# Antibody mutations at the surface of an Agrobacterium vitis carrier domain

The target is a carrier domain-containing protein from Agrobacterium vitis.

Target sequence: MTMCDEQAQAQAQAQAQAQALVRHLIAESTEGRVDGATIEDAQGLHEFGIDSLATVSLLVSLAEKTHVDLEDFLDDLETPRSVGELVSLAKTFMLSKPIDA

Starting antibody Fv, numbered sequentially along each chain: VH: EVQLQESGPSLVKPSQTLSLTCSVTGDSKSSGYLSWIRKFPGNKLEYMGYINYNGKTYYHPSLKSRISITRDTSKNQHYLQLSSVTTEDTATYYCANADGAYWGEGTLVTVSA VL: DIVLTQSPATLSVTPGDSVSLSCRASQSIQLFLHWYQQKSHESPRLLIKYVSLLESGIPSRFSGSGSGTDFTLSINSVETEDFGMYFCQQEDKTPYTFGGGTKLEIK

Computed backbone of the complex, before any changes:
Amino acid sequence: MTMCDEQAQAQAQAQAQAQALVRHLIAESTEGRVDGATIEDAQGLHEFGIDSLATVSLLVSLAEKTHVDLEDFLDDLETPRSVGELVSLAKTFMLSKPIDA
Amino acid sequence: EVQLQESGPSLVKPSQTLSLTCSVTGDSKSSGYLSWIRKFPGNKLEYMGYINYNGKTYYHPSLKSRISITRDTSKNQHYLQLSSVTTEDTATYYCANADGAYWGEGTLVTVSA
Amino acid sequence: DIVLTQSPATLSVTPGDSVSLSCRASQSIQLFLHWYQQKSHESPRLLIKYVSLLESGIPSRFSGSGSGTDFTLSINSVETEDFGMYFCQQEDKTPYTFGGGTKLEIK
């Protein structure tokens, strides 16, 4: 197995775990009203009743669960509107290392 | 490279306060979130608590009345204080960064009369 | 408190064997299960985070699986440097807890 193959496998694993984390957090935010297993990346967060304030709460929860300092991402962070956008952010957080020059 | 190192006394008498320092080098961001973990004789690990990037602390409920975790970001140091120690607090004490990728070497603290 | 039960307590193997170590949680911990290795006189070393995400620098012979309450660490073709203690840890709910460990030893 080459180093490129190992990186691709790590990215795929991170994607799967990011999806699981996001689905769990969305289900929690709806107090179990939505089954996390039914959530698809293409869906908008508004479909779950998640408004702008609830989206911020999700981002804080995500940062806490992944041990990320959310301030490191605020300069370029666009508020996610879809499940897929939140999954992409979760993947970035899960793979994040301390930012050092 | 991030490095963590615990320091402090190796022997503490019962009823005294155990005080340890964790020094972080190589990355100032890693010094913003730190956990303390201890390992008892017999290989039992206990997560004692943390201080996060915002300065908020979490303490294990069994330690909450006796534990204090603080930091000095200008010195890249974190501090553990555990008051009213007993022989049951004898353990190797570790500091670790947020995701557990970096741990200190650990320091054995023996509580003995 | 969430109790993590690791089995077996000791696993004696010959280098080249493939093994699986079990970690069972007293309640669902979702994906918030991490695996550590600790060799004698060393600090814990993170192997796997979030059930199956291999930490950088960890050999690909290590893998993790499971969900909810039942988790497995697998080592394909154990090497001599793999002998030592293995701990699972949960970070779903405070207090965060560790399992009691599995000792992997040479037969």

Every structure and binding outcome here is a prediction, with no affinity measurement behind it.

## CDR-L2 and the target's Gln17

The first trial makes light S52N, replacing a serine that hydrogen-bonds to target Gln17. Predicted binding is stronger, and this design becomes the baseline. Asn52 rests against Gln17 instead of hydrogen-bonding to it, while light Phe32 loses touch with target His24. The larger side chain may fit the helix surface better, though the contacts do not clearly explain the gain.

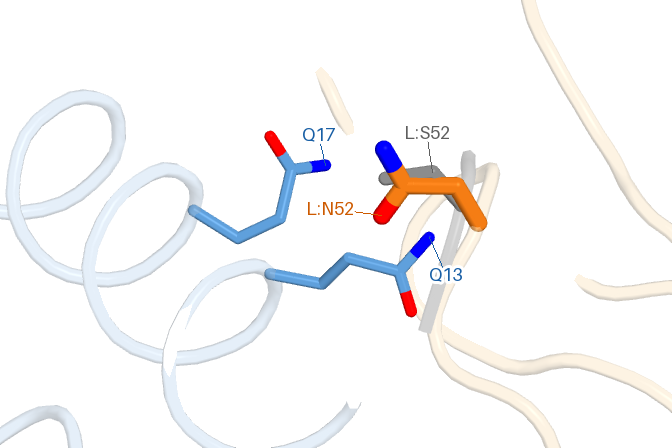
Light S52N near target Gln13 and Gln17, with the old side chain in gray, the new one in orange and target residues in blue. The close-ups each come from a single predicted structure, whose polar contacts are dashed; the text goes by what most predictions agree on, which may be fewer bonds.

Next comes light Y50Q. Tyr50 lies against target Met94 and hydrogen-bonds to the backbone of target Lys65, while its own backbone bonds to target Gln17. Predicted affinity falls sharply, so the tyrosine stays. Of those contacts, Gln50 keeps only the bond to Gln17, and light Lys49 also loses its bond to the Met94 backbone. A flexible amide is probably a poor substitute for a broad ring beside methionine.

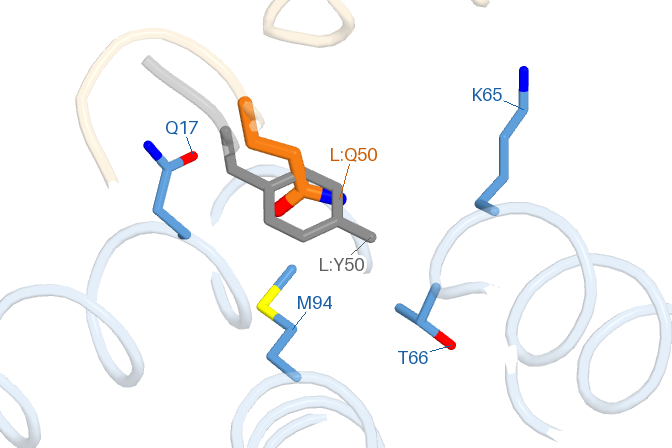
Light Y50Q with target Gln17, Lys65, Thr66 and Met94.

## The CDR1 loops and the Met94 patch

Heavy G32K and light Q30F are tried together. The glycine has no steady target contact, and the glutamine leans on target His24. The pair is expected to enhance affinity, and both mutations join the baseline. Heavy Lys32 forms salt bridges with target Asp69 and Glu71, and light Phe30 spreads across target Ala20, Leu21 and His24. Charge pairing and burial of a largely nonpolar helix face are both plausible reasons, and this trial cannot separate them.

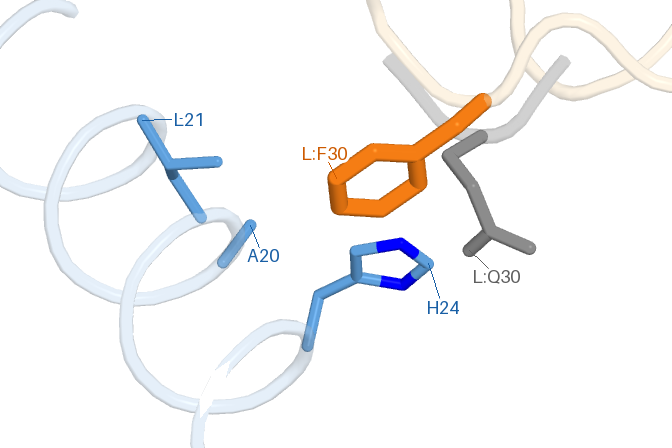
Light Q30F with target Ala20, Leu21 and His24.

Light Y50L exchanges the ring that sits on target Met94 for a branched aliphatic group. Predicted binding is weaker, and the baseline keeps Tyr50. Leucine preserves both the Met94 contact and the backbone bond to target Gln17, so no lost contact accounts for the result. Its nonpolar character may explain why it costs less than glutamine, while its smaller size and different shape may leave it short of tyrosine.

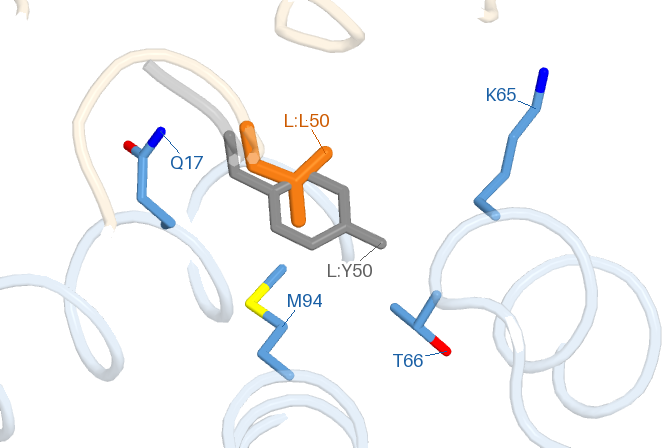
Light Y50L with target Gln17, Lys65, Thr66 and Met94.

Heavy K32D reverses the charge of the lysine paired with target Asp69 and Glu71. Predicted affinity holds about level, and Lys32 remains. Asp32 makes no steady contact, so the salt bridges appear dispensable, perhaps because water competes well for these charges. This points to light Phe30 as the likelier source of the earlier gain.

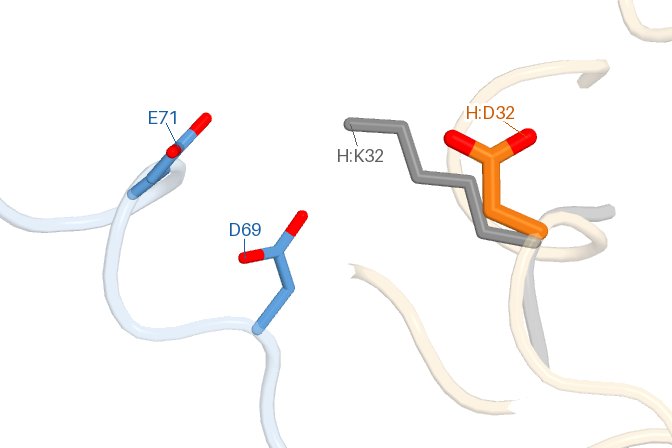
Heavy K32D with target Asp69 and Glu71.

In the framework, light K49V replaces a lysine that hydrogen-bonds to the backbone of target Met94. Predicted binding is essentially unchanged, and the mutation is not kept. Valine only grazes Met94, suggesting that the lysine's bond contributes little.

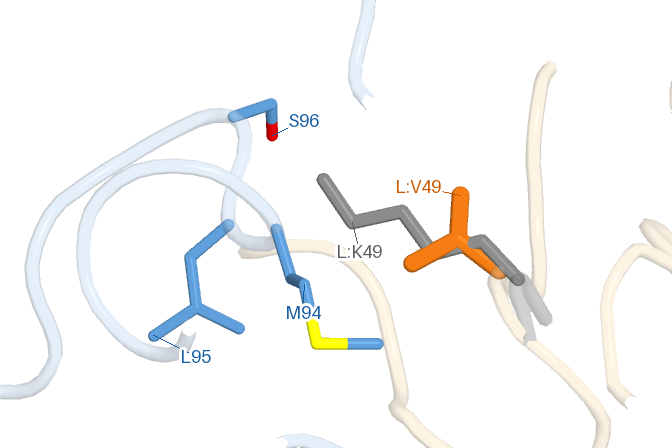
Light K49V with target Met94, Leu95 and Ser96.

## The loop around target His67

Heavy A98G removes the methyl group of a CDR-H3 residue resting on target His67. No real change in affinity is predicted, and Ala98 stays. Glycine makes only faint contact, but neighboring heavy Asp99 now lies against His67 and may compensate.

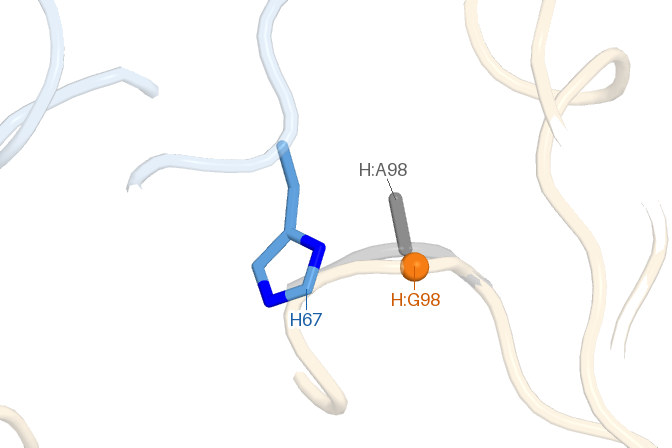
Heavy A98G beside target His67.

The next trial combines heavy Y53F with light E91D. Tyr53 covers target His67, Val68 and Asp69 and hydrogen-bonds to the His67 backbone; Glu91 also hydrogen-bonds to His67. Predicted affinity rises, and both mutations are carried forward. Phe53 covers the same residues without the hydrogen bond, Asp91 keeps its bond, and light Tyr96 now meets His67. The shorter acid may let the histidine settle closer, or the hydroxyl may have been costly to bury, but neither mutation can be credited alone.

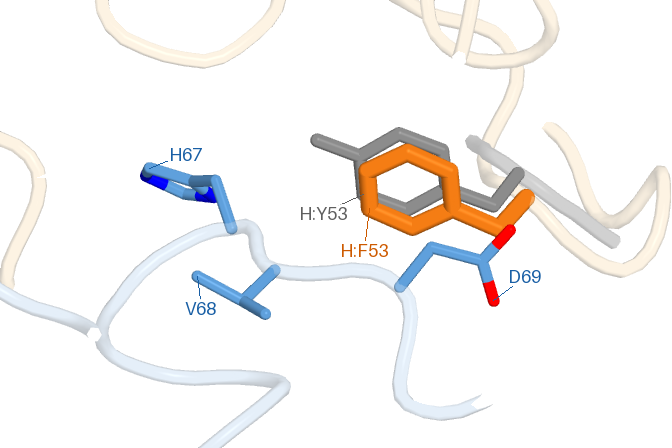
Heavy Y53F with target His67, Val68 and Asp69.

## The light chain along Gln17, Lys65 and Met94

Light Y50R and light D92V alter the tyrosine on target Met94 and an aspartate that holds target Lys65 through a salt bridge and a backbone hydrogen bond. Predicted binding is much weaker, and neither is retained. The antibody shifts on the target. Arg50 still reaches Met94 and adds a hydrogen bond to target Gln17, but light Leu31 and Lys49 lose Met94, and Val92 keeps only the backbone bond. Either the lost ring or the lost charge pair could be responsible.

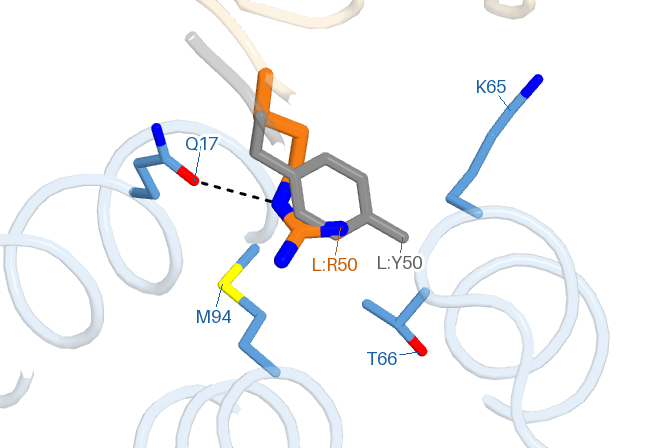
Light Y50R with target Gln17, Lys65, Thr66 and Met94.

Light Y50R is then tried alone, replacing the ring on target Met94 while light Asp92 stays in place. This is expected to reduce affinity greatly, leaving the baseline as it is. Arginine again gains a bond to target Gln17, but light positions 31, 49 and 50 all lose contact with Met94. Extra hydrogen bonding apparently cannot repay putting a charge where the ring was. Since Y50R suffices for a large loss, the cost of D92V remains unknown.

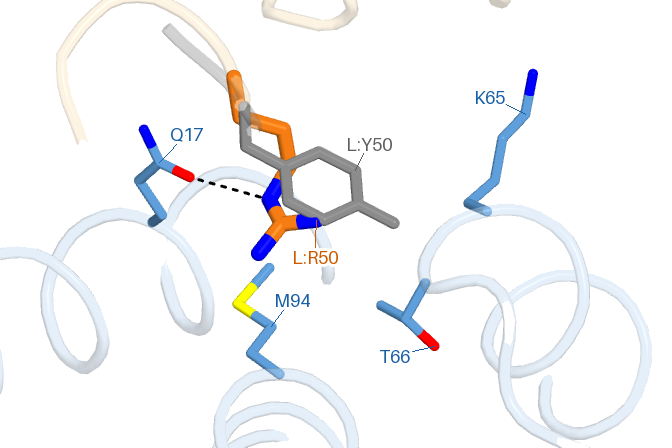
Light Y50R as a single mutation, with target Gln17, Lys65, Thr66 and Met94.

Light N52Q lengthens the amide that rests on target Gln17. Predicted affinity is much the same, so Asn52 stays. Gln52 touches both target Gln13 and Gln17 and hydrogen-bonds to the latter. The freedom lost by a longer side chain may offset these added contacts.

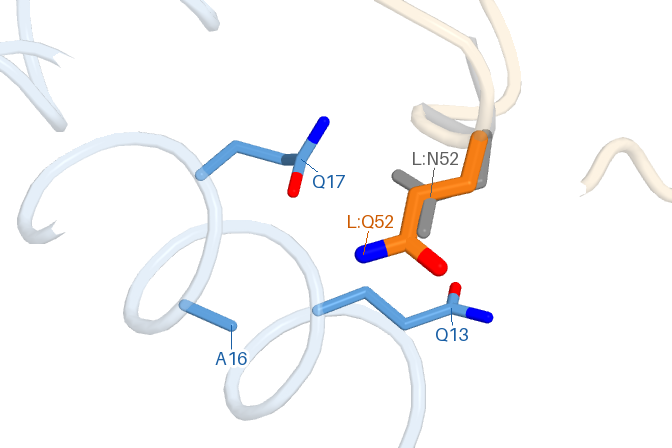
Light N52Q with target Gln13, Ala16 and Gln17.

## CDR-H1 and the rim of the interface

Heavy Y33F takes the hydroxyl off a tyrosine that only brushes target His67. Predicted binding is neither stronger nor weaker, and the baseline stands. Phe33 sits more fully against His67, with no evident benefit.

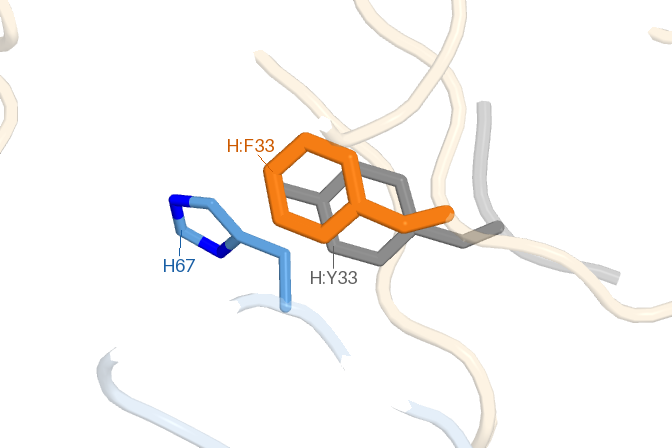
Heavy Y33F beside target His67.

Heavy S30N changes a serine with no steady target contact, and light N52T accompanies it, replacing the asparagine on target Gln17. Together they leave predicted affinity about where it was, and neither is adopted. Heavy Asn30 reaches target Pro98, while light Thr52 just skims target Gln13 and Gln17. Both may be unimportant, or a gain may cancel a loss.

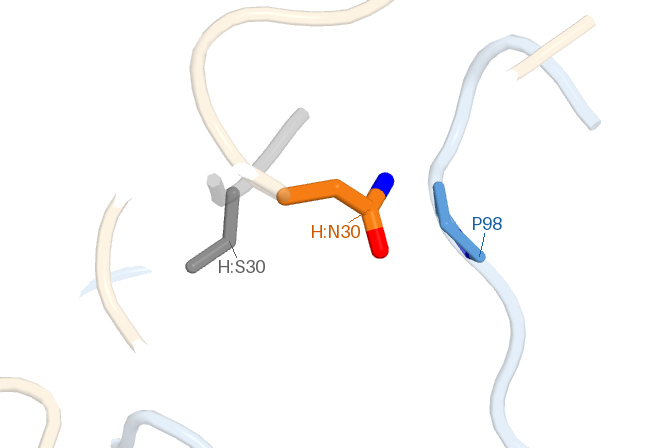
Heavy S30N near target Pro98, with the old antibody laid onto the new pose.

## The helix face and the His67 loop

Light F30Q and light N52S restore starting residues in place of the phenylalanine on target Ala20, Leu21 and His24 and the asparagine on target Gln17. Predicted affinity falls steeply, and the baseline keeps Phe30 and Asn52. Gln30 touches and hydrogen-bonds to His24 but misses Ala20 and Leu21, while Ser52 scarcely reaches the helix. Reduced coverage of that helix is the likely cause, though each mutation's share is unknown.

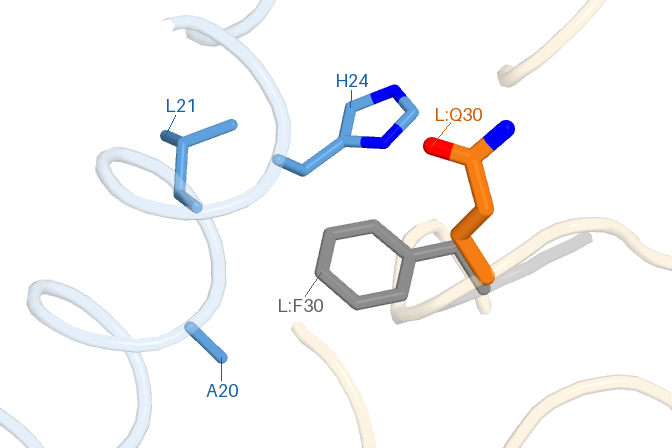
Light F30Q with target Ala20, Leu21 and His24.

Heavy F53H comes with light L53S. The phenylalanine covers target His67, Val68 and Asp69, and the leucine covers target Gln13, Ala14 and Gln17. Much weaker binding is predicted, so both are set aside. Heavy His53 keeps Val68 and Asp69 but loses His67, and light Ser53 offers only a hydrogen bond to Gln17. Each trades nonpolar surface for a smaller polar group, and either or both may drive the loss.

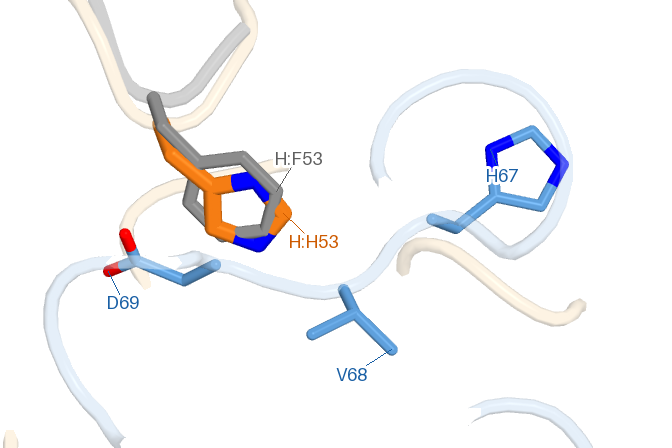
Heavy F53H with target His67, Val68 and Asp69.

Light Y50A and light D91G cut back the ring on target Met94 and the acid bonded to target His67. The combination is expected to reduce affinity severely and is not carried forward. Ala50 retains only its backbone bond to target Gln17, Gly91 has no steady contact, and light Tyr96 comes away from His67. Given the other results at position 50, losing the ring could be enough, so the value of Asp91 is unresolved.

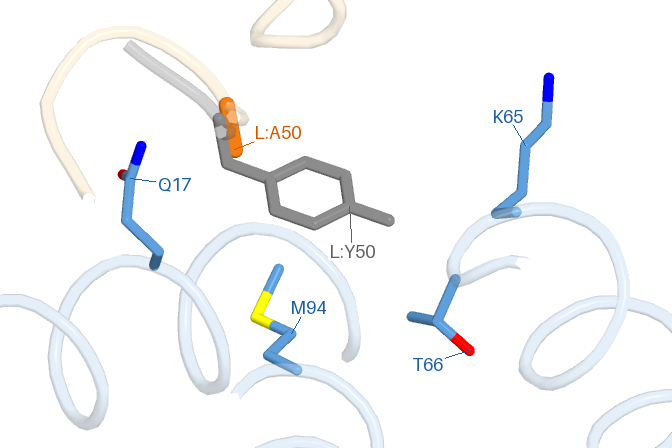
Light Y50A with target Gln17, Lys65, Thr66 and Met94.

Light F30N and light D92S replace the ring on target Ala20, Leu21 and His24 and the acid paired with target Lys65. Predicted binding is weaker, and the baseline is retained. Asn30 touches only His24, and Ser92 keeps the backbone bond to Lys65 without the salt bridge. Light Leu31 now contacts Ala20 and Leu21, which may soften the loss. The result fits a preference for phenylalanine at position 30, though the missing charge may matter too.

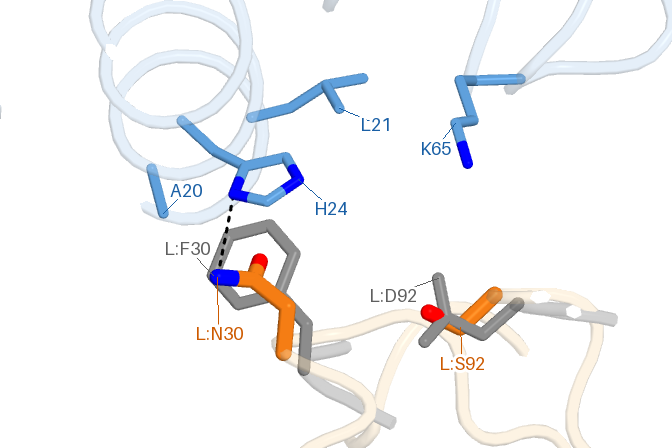
Light F30N and D92S with target Ala20, Leu21, His24 and Lys65.

## The interface as a whole

The best design comes from the trial pairing heavy Y53F with light E91D, and also carries heavy G32K, light Q30F and light S52N. Its predicted binding is far stronger than that of the starting antibody, and its interface is modelled with confidence.

Final sequence: VH: EVQLQESGPSLVKPSQTLSLTCSVTGDSKSSKYLSWIRKFPGNKLEYMGYINFNGKTYYHPSLKSRISITRDTSKNQHYLQLSSVTTEDTATYYCANADGAYWGEGTLVTVSA VL: DIVLTQSPATLSVTPGDSVSLSCRASQSIFLFLHWYQQKSHESPRLLIKYVNLLESGIPSRFSGSGSGTDFTLSINSVETEDFGMYFCQQDDKTPYTFGGGTKLEIK

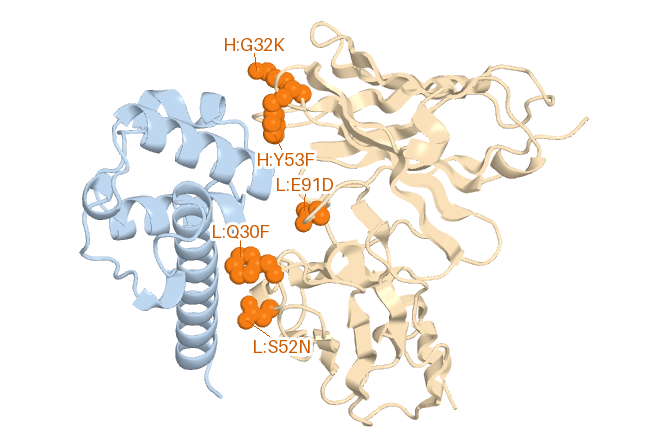
The final complex, with the target in pale blue, the antibody in pale orange and side chains that differ from the start as orange spheres.

The predictions most clearly favor tyrosine at light position 50, against target Met94. Leucine is a poorer fit there, and glutamine and arginine are much poorer. Along the target helix, they favor light Phe30 over Ala20, Leu21 and His24, with light Leu53 across Gln13, Ala14 and Gln17, although both are tested only in paired mutations. At light position 52, asparagine or glutamine is preferred to serine.

Around target His67, the favored combination is a ring at heavy position 53 and a short acid at light position 91, as in Phe53 with Asp91. Light Asp92 against target Lys65 is reasonable to keep, though never tested alone. Heavy positions 32, 33 and 98 and light position 49 tolerate the substitutions tried. Above all, the predictions favor broad nonpolar coverage and argue against exchanging it for polar or small side chains, even ones that add a hydrogen bond.